The starting design was an antibody Fv modelled against a bacterial DapH/DapD/GlmU-related protein, with its heavy chain (HC) and light chain (LC) both resting on target loops. Structures and changes in binding all came from computer prediction, and nothing was measured in the lab. Numbering runs sequentially along each chain.

Target sequence: MFETMNHLPSEDGRIVDKGSPIVVEDDVWIGAGAILLPGVRIGRGAIVAAGAVVTKDVPAFARVGGVPATPLN

Starting design: VH: EVQLQQSGPELEKPGASVKISCMASGYTSTDVDMNWVKQSNGKSLEWIGNIRPSNGITRYNQKFKDKATLTVDKSSSTAYMQLKSLTSEDSAVYYCARAGDDSGDWYILEYWGQGTSVTVSS VL: DIVMTQSPATLSVTPGDRVSLSCRASQSNILYVHWYQQKSHESPRLLIKYNEPTGIPSRFSGSGSGSDFTLSINSVEPEDVGVYYCQNYLGWELTFGSGTKLEIK

Co-folded model of the target and the binder:
């Protein structure tokens, strides 16, 4: 589950979910139930296994899984 | 073709701060991170961190998080690295470097500045 | 943290020799490294990414996976003198190898 370092948006303009954007490059496969934390980049052709929690960048063609996600090869 | 021009050599005393600039020219994308690399003793290469010009988001090698501060001025296409509390161990050549435009390989450094020598003496 | 160890530290060769530069990662599940060449008084230059040349002479090639990687030069030329670095990226960090200096006898 994503825990915000910022609070959710409110009508009074409080800072909510100001985390870094997530970037997913071309040809990425993301398994069901995977969680990507703010600011991660997933490189071209990478595979994120089902249920993985991705806390750090995944380079191109890498396969990652687990909690926290680590290379599977 | 992207060209990266860095500021000139710095000679500083221990405890001082220095700010190195890296100006990009011949260039287009602000979504490509600018990286900084330290070269010690003419050989050892260490990645310091990077900054994305479009949004200012930074990432640091843990070793350098209390030493270096990365900033960017989008309007002048210039990235900066400030080194604080200088010691003789900070004496090195510092490079800015980045990937090519439209590269999904943000971590592969295709373009390099010419390097900035920092010398810390008493 | 990943440590990238290159061997030998210095390699002295004769033009025309076929040479191999070794890069070993401290982790065994690395798919690729990238290679840079730095000539005297110059900035590093990207030589190979993944195992593919980047507009460089065809005599250079990269290979390997897991923890052991090789840069091969099938016929060394005098202009190849310099230091060669392997580089990996994992998580947020770029890691450079210790470098191999190539010199001509």

The target's D57 lay between the chains. It formed a salt bridge with HC R59 and hydrogen bonds with HC W106, LC Y89 and the backbone of LC G91. On one side, HC D33 and HC D105 paired with the target's R41 and R44. On the other, HC Y107 lay against the target's P59 and A60, while LC L31, LC Y32 and LC Y50 gathered around its F61. Each candidate was made from the best design so far, the baseline, and compared with it.

The first candidate, LC G91→K, was predicted to leave the Fv a poorer binder than the baseline. The glycine had made a backbone hydrogen bond with the target's D57, and with lysine the model could not place the Fv reliably. A positive charge near an aspartate looks attractive, but there may have been no room for a long side chain.

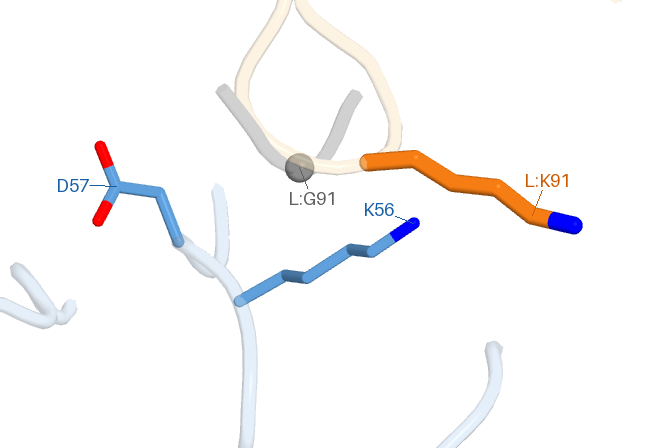
LC G91→K overlaid on the earlier pose near the target's K56 and D57, with the old side chain gray, the new one orange and target residues blue. These views use one predicted model apiece and draw its polar contacts as dashes; a bond that most other predictions lack is treated as absent in the text.

With HC Y107→E, the Fv underperformed the baseline in the prediction. The tyrosine in CDR-H3 had packed against the target's P59 and hydrogen-bonded to the backbone of A60. The variant had no dependable pose, though a charged carboxylate is plausibly a poor substitute for an aromatic ring against proline.

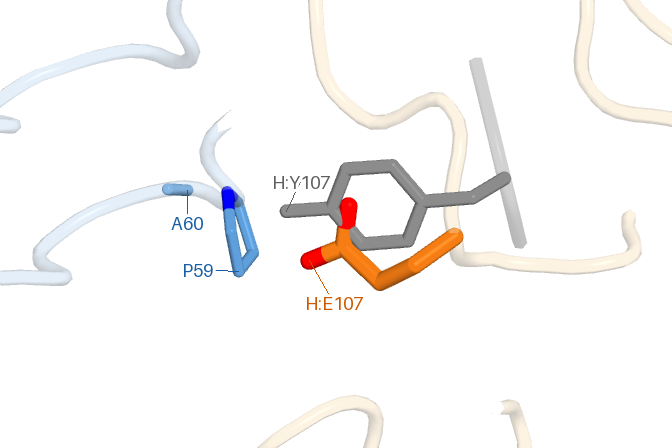
HC Y107→E with the target's P59 and A60.

The computed effect of LC Y89→F on binding was negative. This CDR-L3 tyrosine had both leaned on the target's D57 and hydrogen-bonded to it, and without it the docking became uncertain. Phenylalanine lacks only the hydroxyl, which points to that group as important.

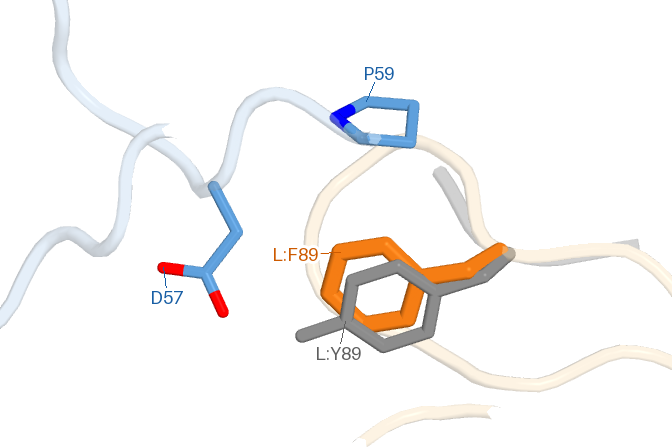
LC Y89→F overlaid on the earlier pose, with the target's D57 and P59.

HC T58→L + LC L90→W was predicted to give a better binder, and the pair became part of the baseline. LC L90 had only grazed the target's P71, whereas the tryptophan spread across V58, P59, V64, T70 and P71, a largely nonpolar patch suited to a broad ring. The pose shifted, and LC W92 gained a hydrogen bond to the target's D57. HC position 58 went from no lasting contact to brushing the target's I15. The contacts suggest the tryptophan did more, but this candidate could not separate the two mutations.

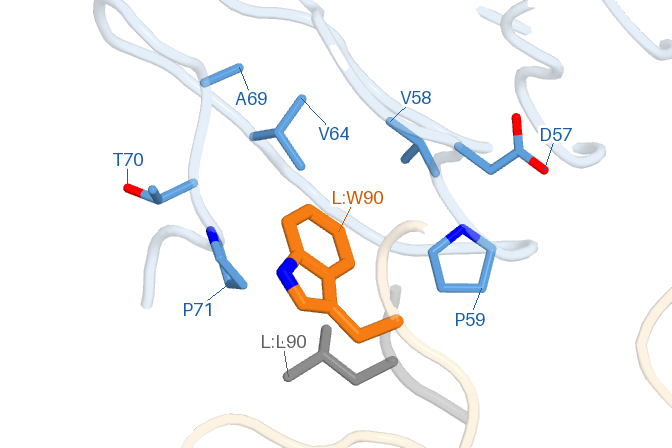
LC L90→W among the target's D57, V58, P59, V64, A69, T70 and P71.

LC Y89→F, tried on this new background, fell short of the baseline in the model. The ring packed against the target's D57 and P59 but could not supply the hydrogen bond to D57. The Fv moved, and HC Y107 left the target's P59 and A60 for a hydrogen bond with R41. The hydroxyl thus seemed to help hold the neighboring loop in register.

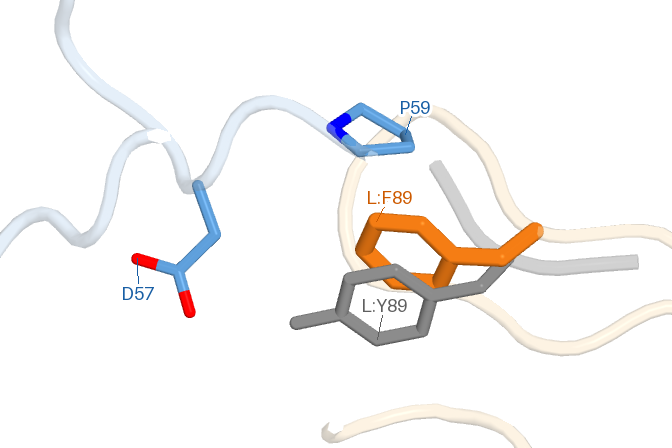
LC Y89→F beside the target's D57 and P59.

The predicted effect of LC W90→V was strongly negative. The model no longer settled on a pose, and valine is presumably too short to cover the target surface from V58 and P59 across to P71. This supported a real role for the tryptophan, since HC L58 was still present.

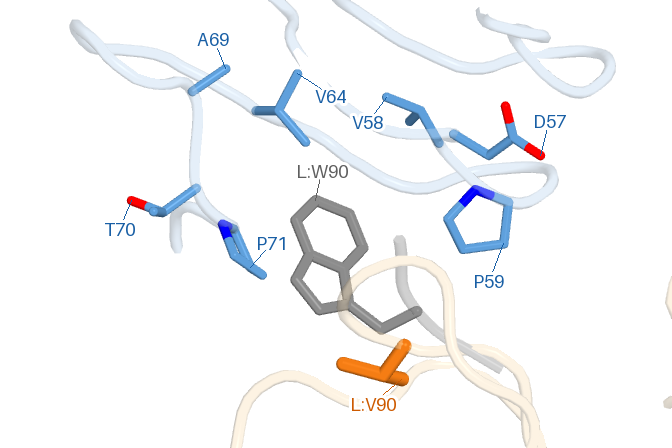
LC W90→V overlaid on the earlier pose, with the target's D57, V58, P59, V64, A69, T70 and P71.

LC L31→Q was expected to make the Fv a better binder and was carried forward. Glutamine packed against the target's F61 as leucine had, so the local contact does not explain the gain. The pose shifted, however, and nearby LC N29 gained a hydrogen bond to the backbone of the target's P71 and packing against L72. The benefit may have come from reseating CDR-L1.

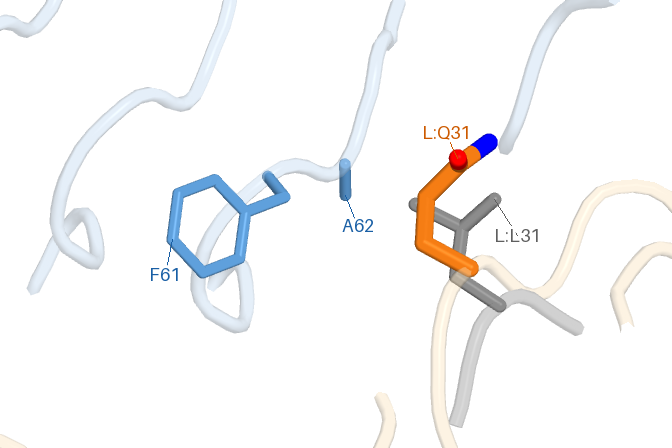
LC L31→Q next to the target's F61 and A62.

The candidate carrying LC W92→N outperformed the baseline in the prediction and replaced it. The tryptophan had packed on the target's K56 and D57 and hydrogen-bonded to D57. Asparagine kept the K56 contact and bonded to the backbone of D57, while the backbone bond from LC G91 disappeared. A compact polar side chain may fit this charged stretch more comfortably than a bulky ring.

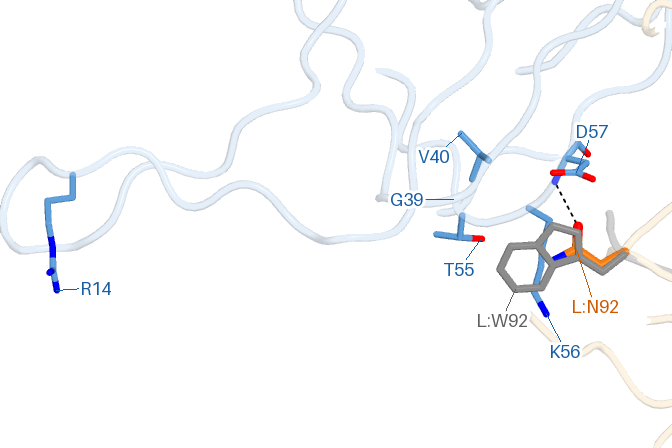
LC W92→N with the target's R14, G39, V40, T55, K56 and D57.

LC N29→D + LC Y89→H had a large negative effect on modelled binding. Aspartate still touched the target's P71 but lost the backbone hydrogen bond and the packing on L72 and N73. Unlike asparagine, it has no side-chain donor to offer a carbonyl. Histidine lay against the target's P59 and gave up D57, and the pose shifted. Either mutation could have been responsible.

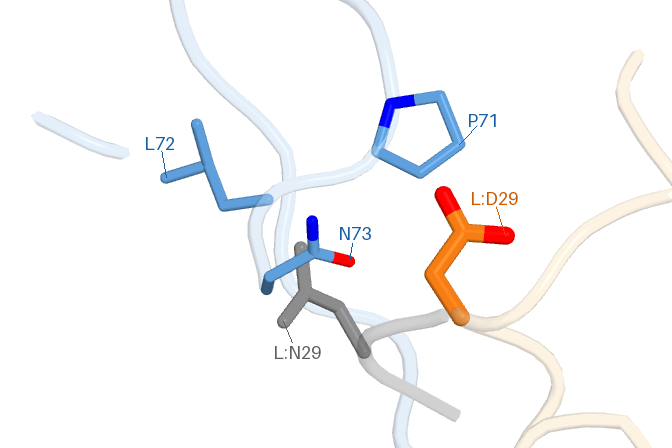
LC N29→D near the target's P71, L72 and N73.

HC R59→I + LC Y50→T was predicted to leave a much poorer binder. The arginine had bridged to the target's D57 and hydrogen-bonded to the backbone of G39, whereas isoleucine merely skimmed D57. Threonine lost the tyrosine's packing on the target's A60 and F61. The Fv shifted, bringing LC K49 close to the like-charged R44 of the target. With both sites changed, the cost could not be apportioned.

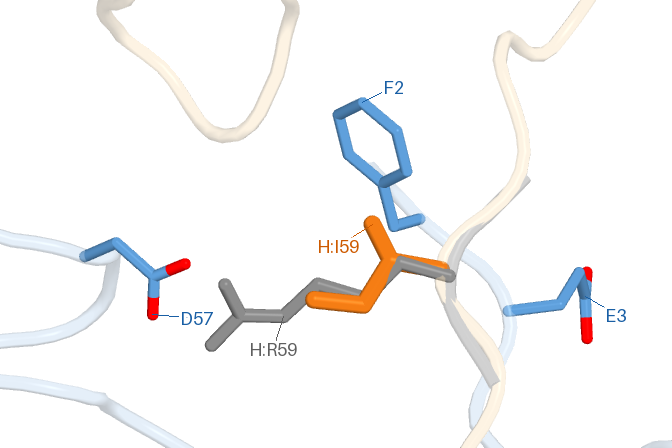
HC R59→I with the target's F2, E3 and D57, the old binder overlaid on the new pose.

With LC Y89→R, the Fv fell far below the baseline in the model. The tyrosine's bond to the target's D57 might have seemed replaceable by a salt bridge, but no trustworthy pose emerged. The site probably depends on the ring's shape and the placement of its hydroxyl more than on charge.

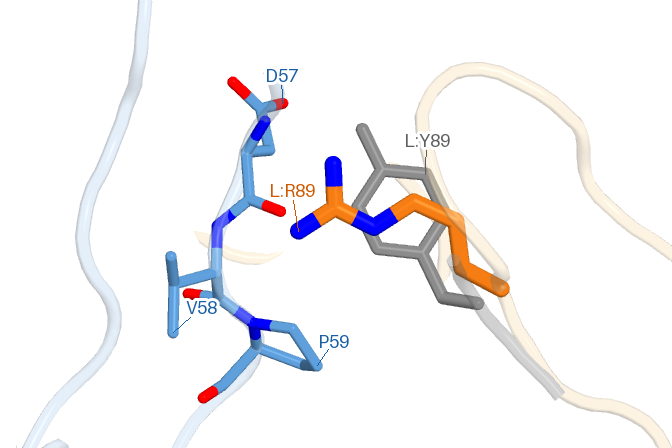
LC Y89→R overlaid on the earlier pose, with the target's D57, V58 and P59.

The computed effect of LC Y89→N was sharply negative. Asparagine, apparently too short to reach the target's D57, made only a glancing contact with P59. HC R59 lost its salt bridge to D57 and HC W106 its hydrogen bond, and new contacts from HC Y107 to that aspartate evidently did not compensate. The tyrosine appeared to organize the whole cluster.

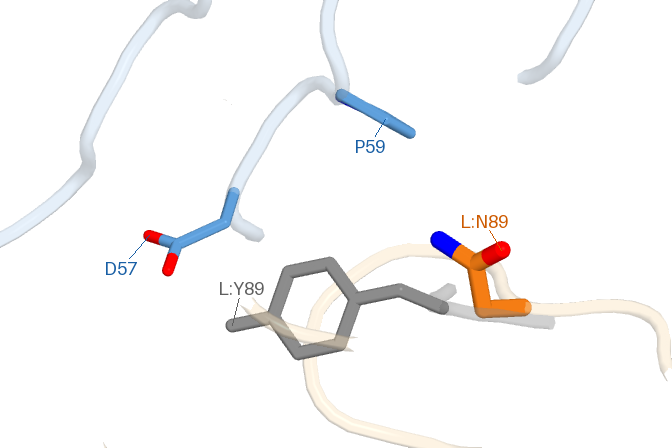
LC Y89→N alongside the target's D57 and P59.

HC G104→L was predicted to leave binding about unchanged, and the baseline stayed as it was. The glycine had lightly touched the target's E25 and R41, and leucine added only a faint contact with R44. These charged neighbors offer little to a hydrophobic side chain. A backbone hydrogen bond from HC S103 to the target's R41 was lost without evident cost.

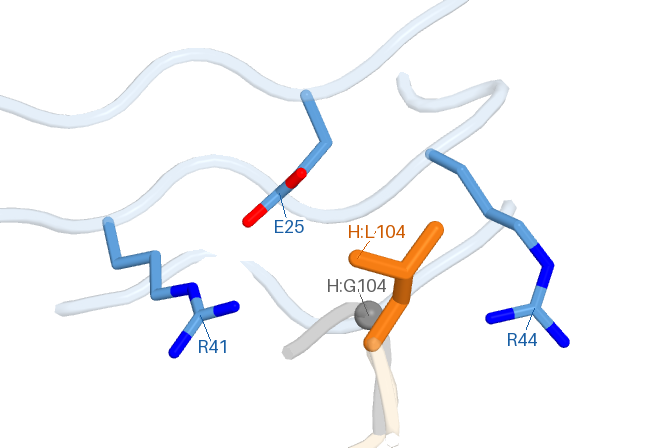
HC G104→L near the target's E25, R41 and R44.

The Fv bearing HC R59→K + LC N92→I badly underperformed the baseline in the prediction. Lysine kept the salt bridge to the target's D57 but not the bond to the backbone of G39, which arginine's broader guanidinium had made at the same time. Isoleucine lost the asparagine's hold on the target's K56 and D57, although the LC G91 backbone bond returned. Both mutations removed hydrogen bonds, and neither was tested alone.

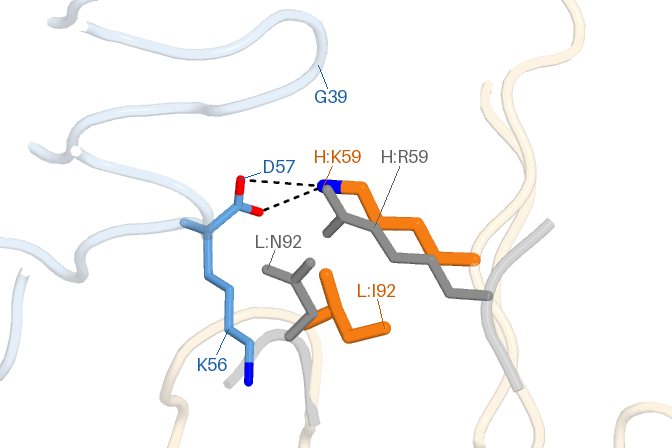
HC R59→K + LC N92→I with the target's G39, K56 and D57.

HC Y107→S had a strongly negative effect on predicted binding. Serine scarcely reached the target's P59 and made no bond to the backbone of A60, and HC W106 lost its hydrogen bond to the target's D57. Together with the glutamate variant, this suggested that polarity alone cannot replace a ring that covers the proline and carries a hydroxyl to the backbone beyond.

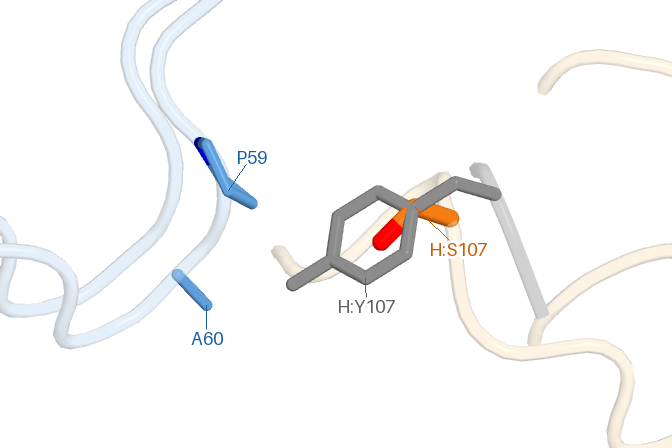
HC Y107→S against the target's P59 and A60.

The best design overall carried HC T58→L + LC L31→Q + LC L90→W + LC W92→N. It was predicted to bind far better than the start, with a confidently modelled interface.

Final design: VH: EVQLQQSGPELEKPGASVKISCMASGYTSTDVDMNWVKQSNGKSLEWIGNIRPSNGILRYNQKFKDKATLTVDKSSSTAYMQLKSLTSEDSAVYYCARAGDDSGDWYILEYWGQGTSVTVSS VL: DIVMTQSPATLSVTPGDRVSLSCRASQSNIQYVHWYQQKSHESPRLLIKYNEPTGIPSRFSGSGSGSDFTLSINSVEPEDVGVYYCQNYWGNELTFGSGTKLEIK

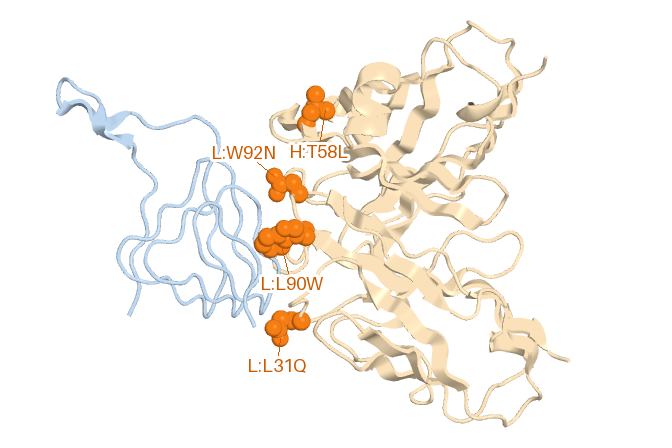
The final complex, with the target pale blue, the binder pale orange and the side chains that differ from the start as orange spheres.

The predictions favored a binder that surrounds the target's D57 with well-placed donors: tyrosine at LC 89, tryptophan at HC 106, arginine at HC 59 and a small polar asparagine at LC 92. They also favored large aromatics on the adjoining nonpolar surface, with LC W90 spanning the target's P59, V64, T70 and P71, and HC Y107 covering P59 while bonding to A60. Glutamine was preferred to leucine at LC 31. LC N29 on the target's P71, LC Y32 and LC Y50 on F61, and HC D105 opposite R44 completed the interface, though none was tested alone.

The changes to avoid, by these predictions, were replacing either tyrosine at LC 89 or HC 107, shrinking LC W90, and adding a positive side chain at LC 89 or LC 91 simply because an aspartate lay nearby. Extra hydrophobic bulk at HC 104, on the charged rim, brought no predicted gain.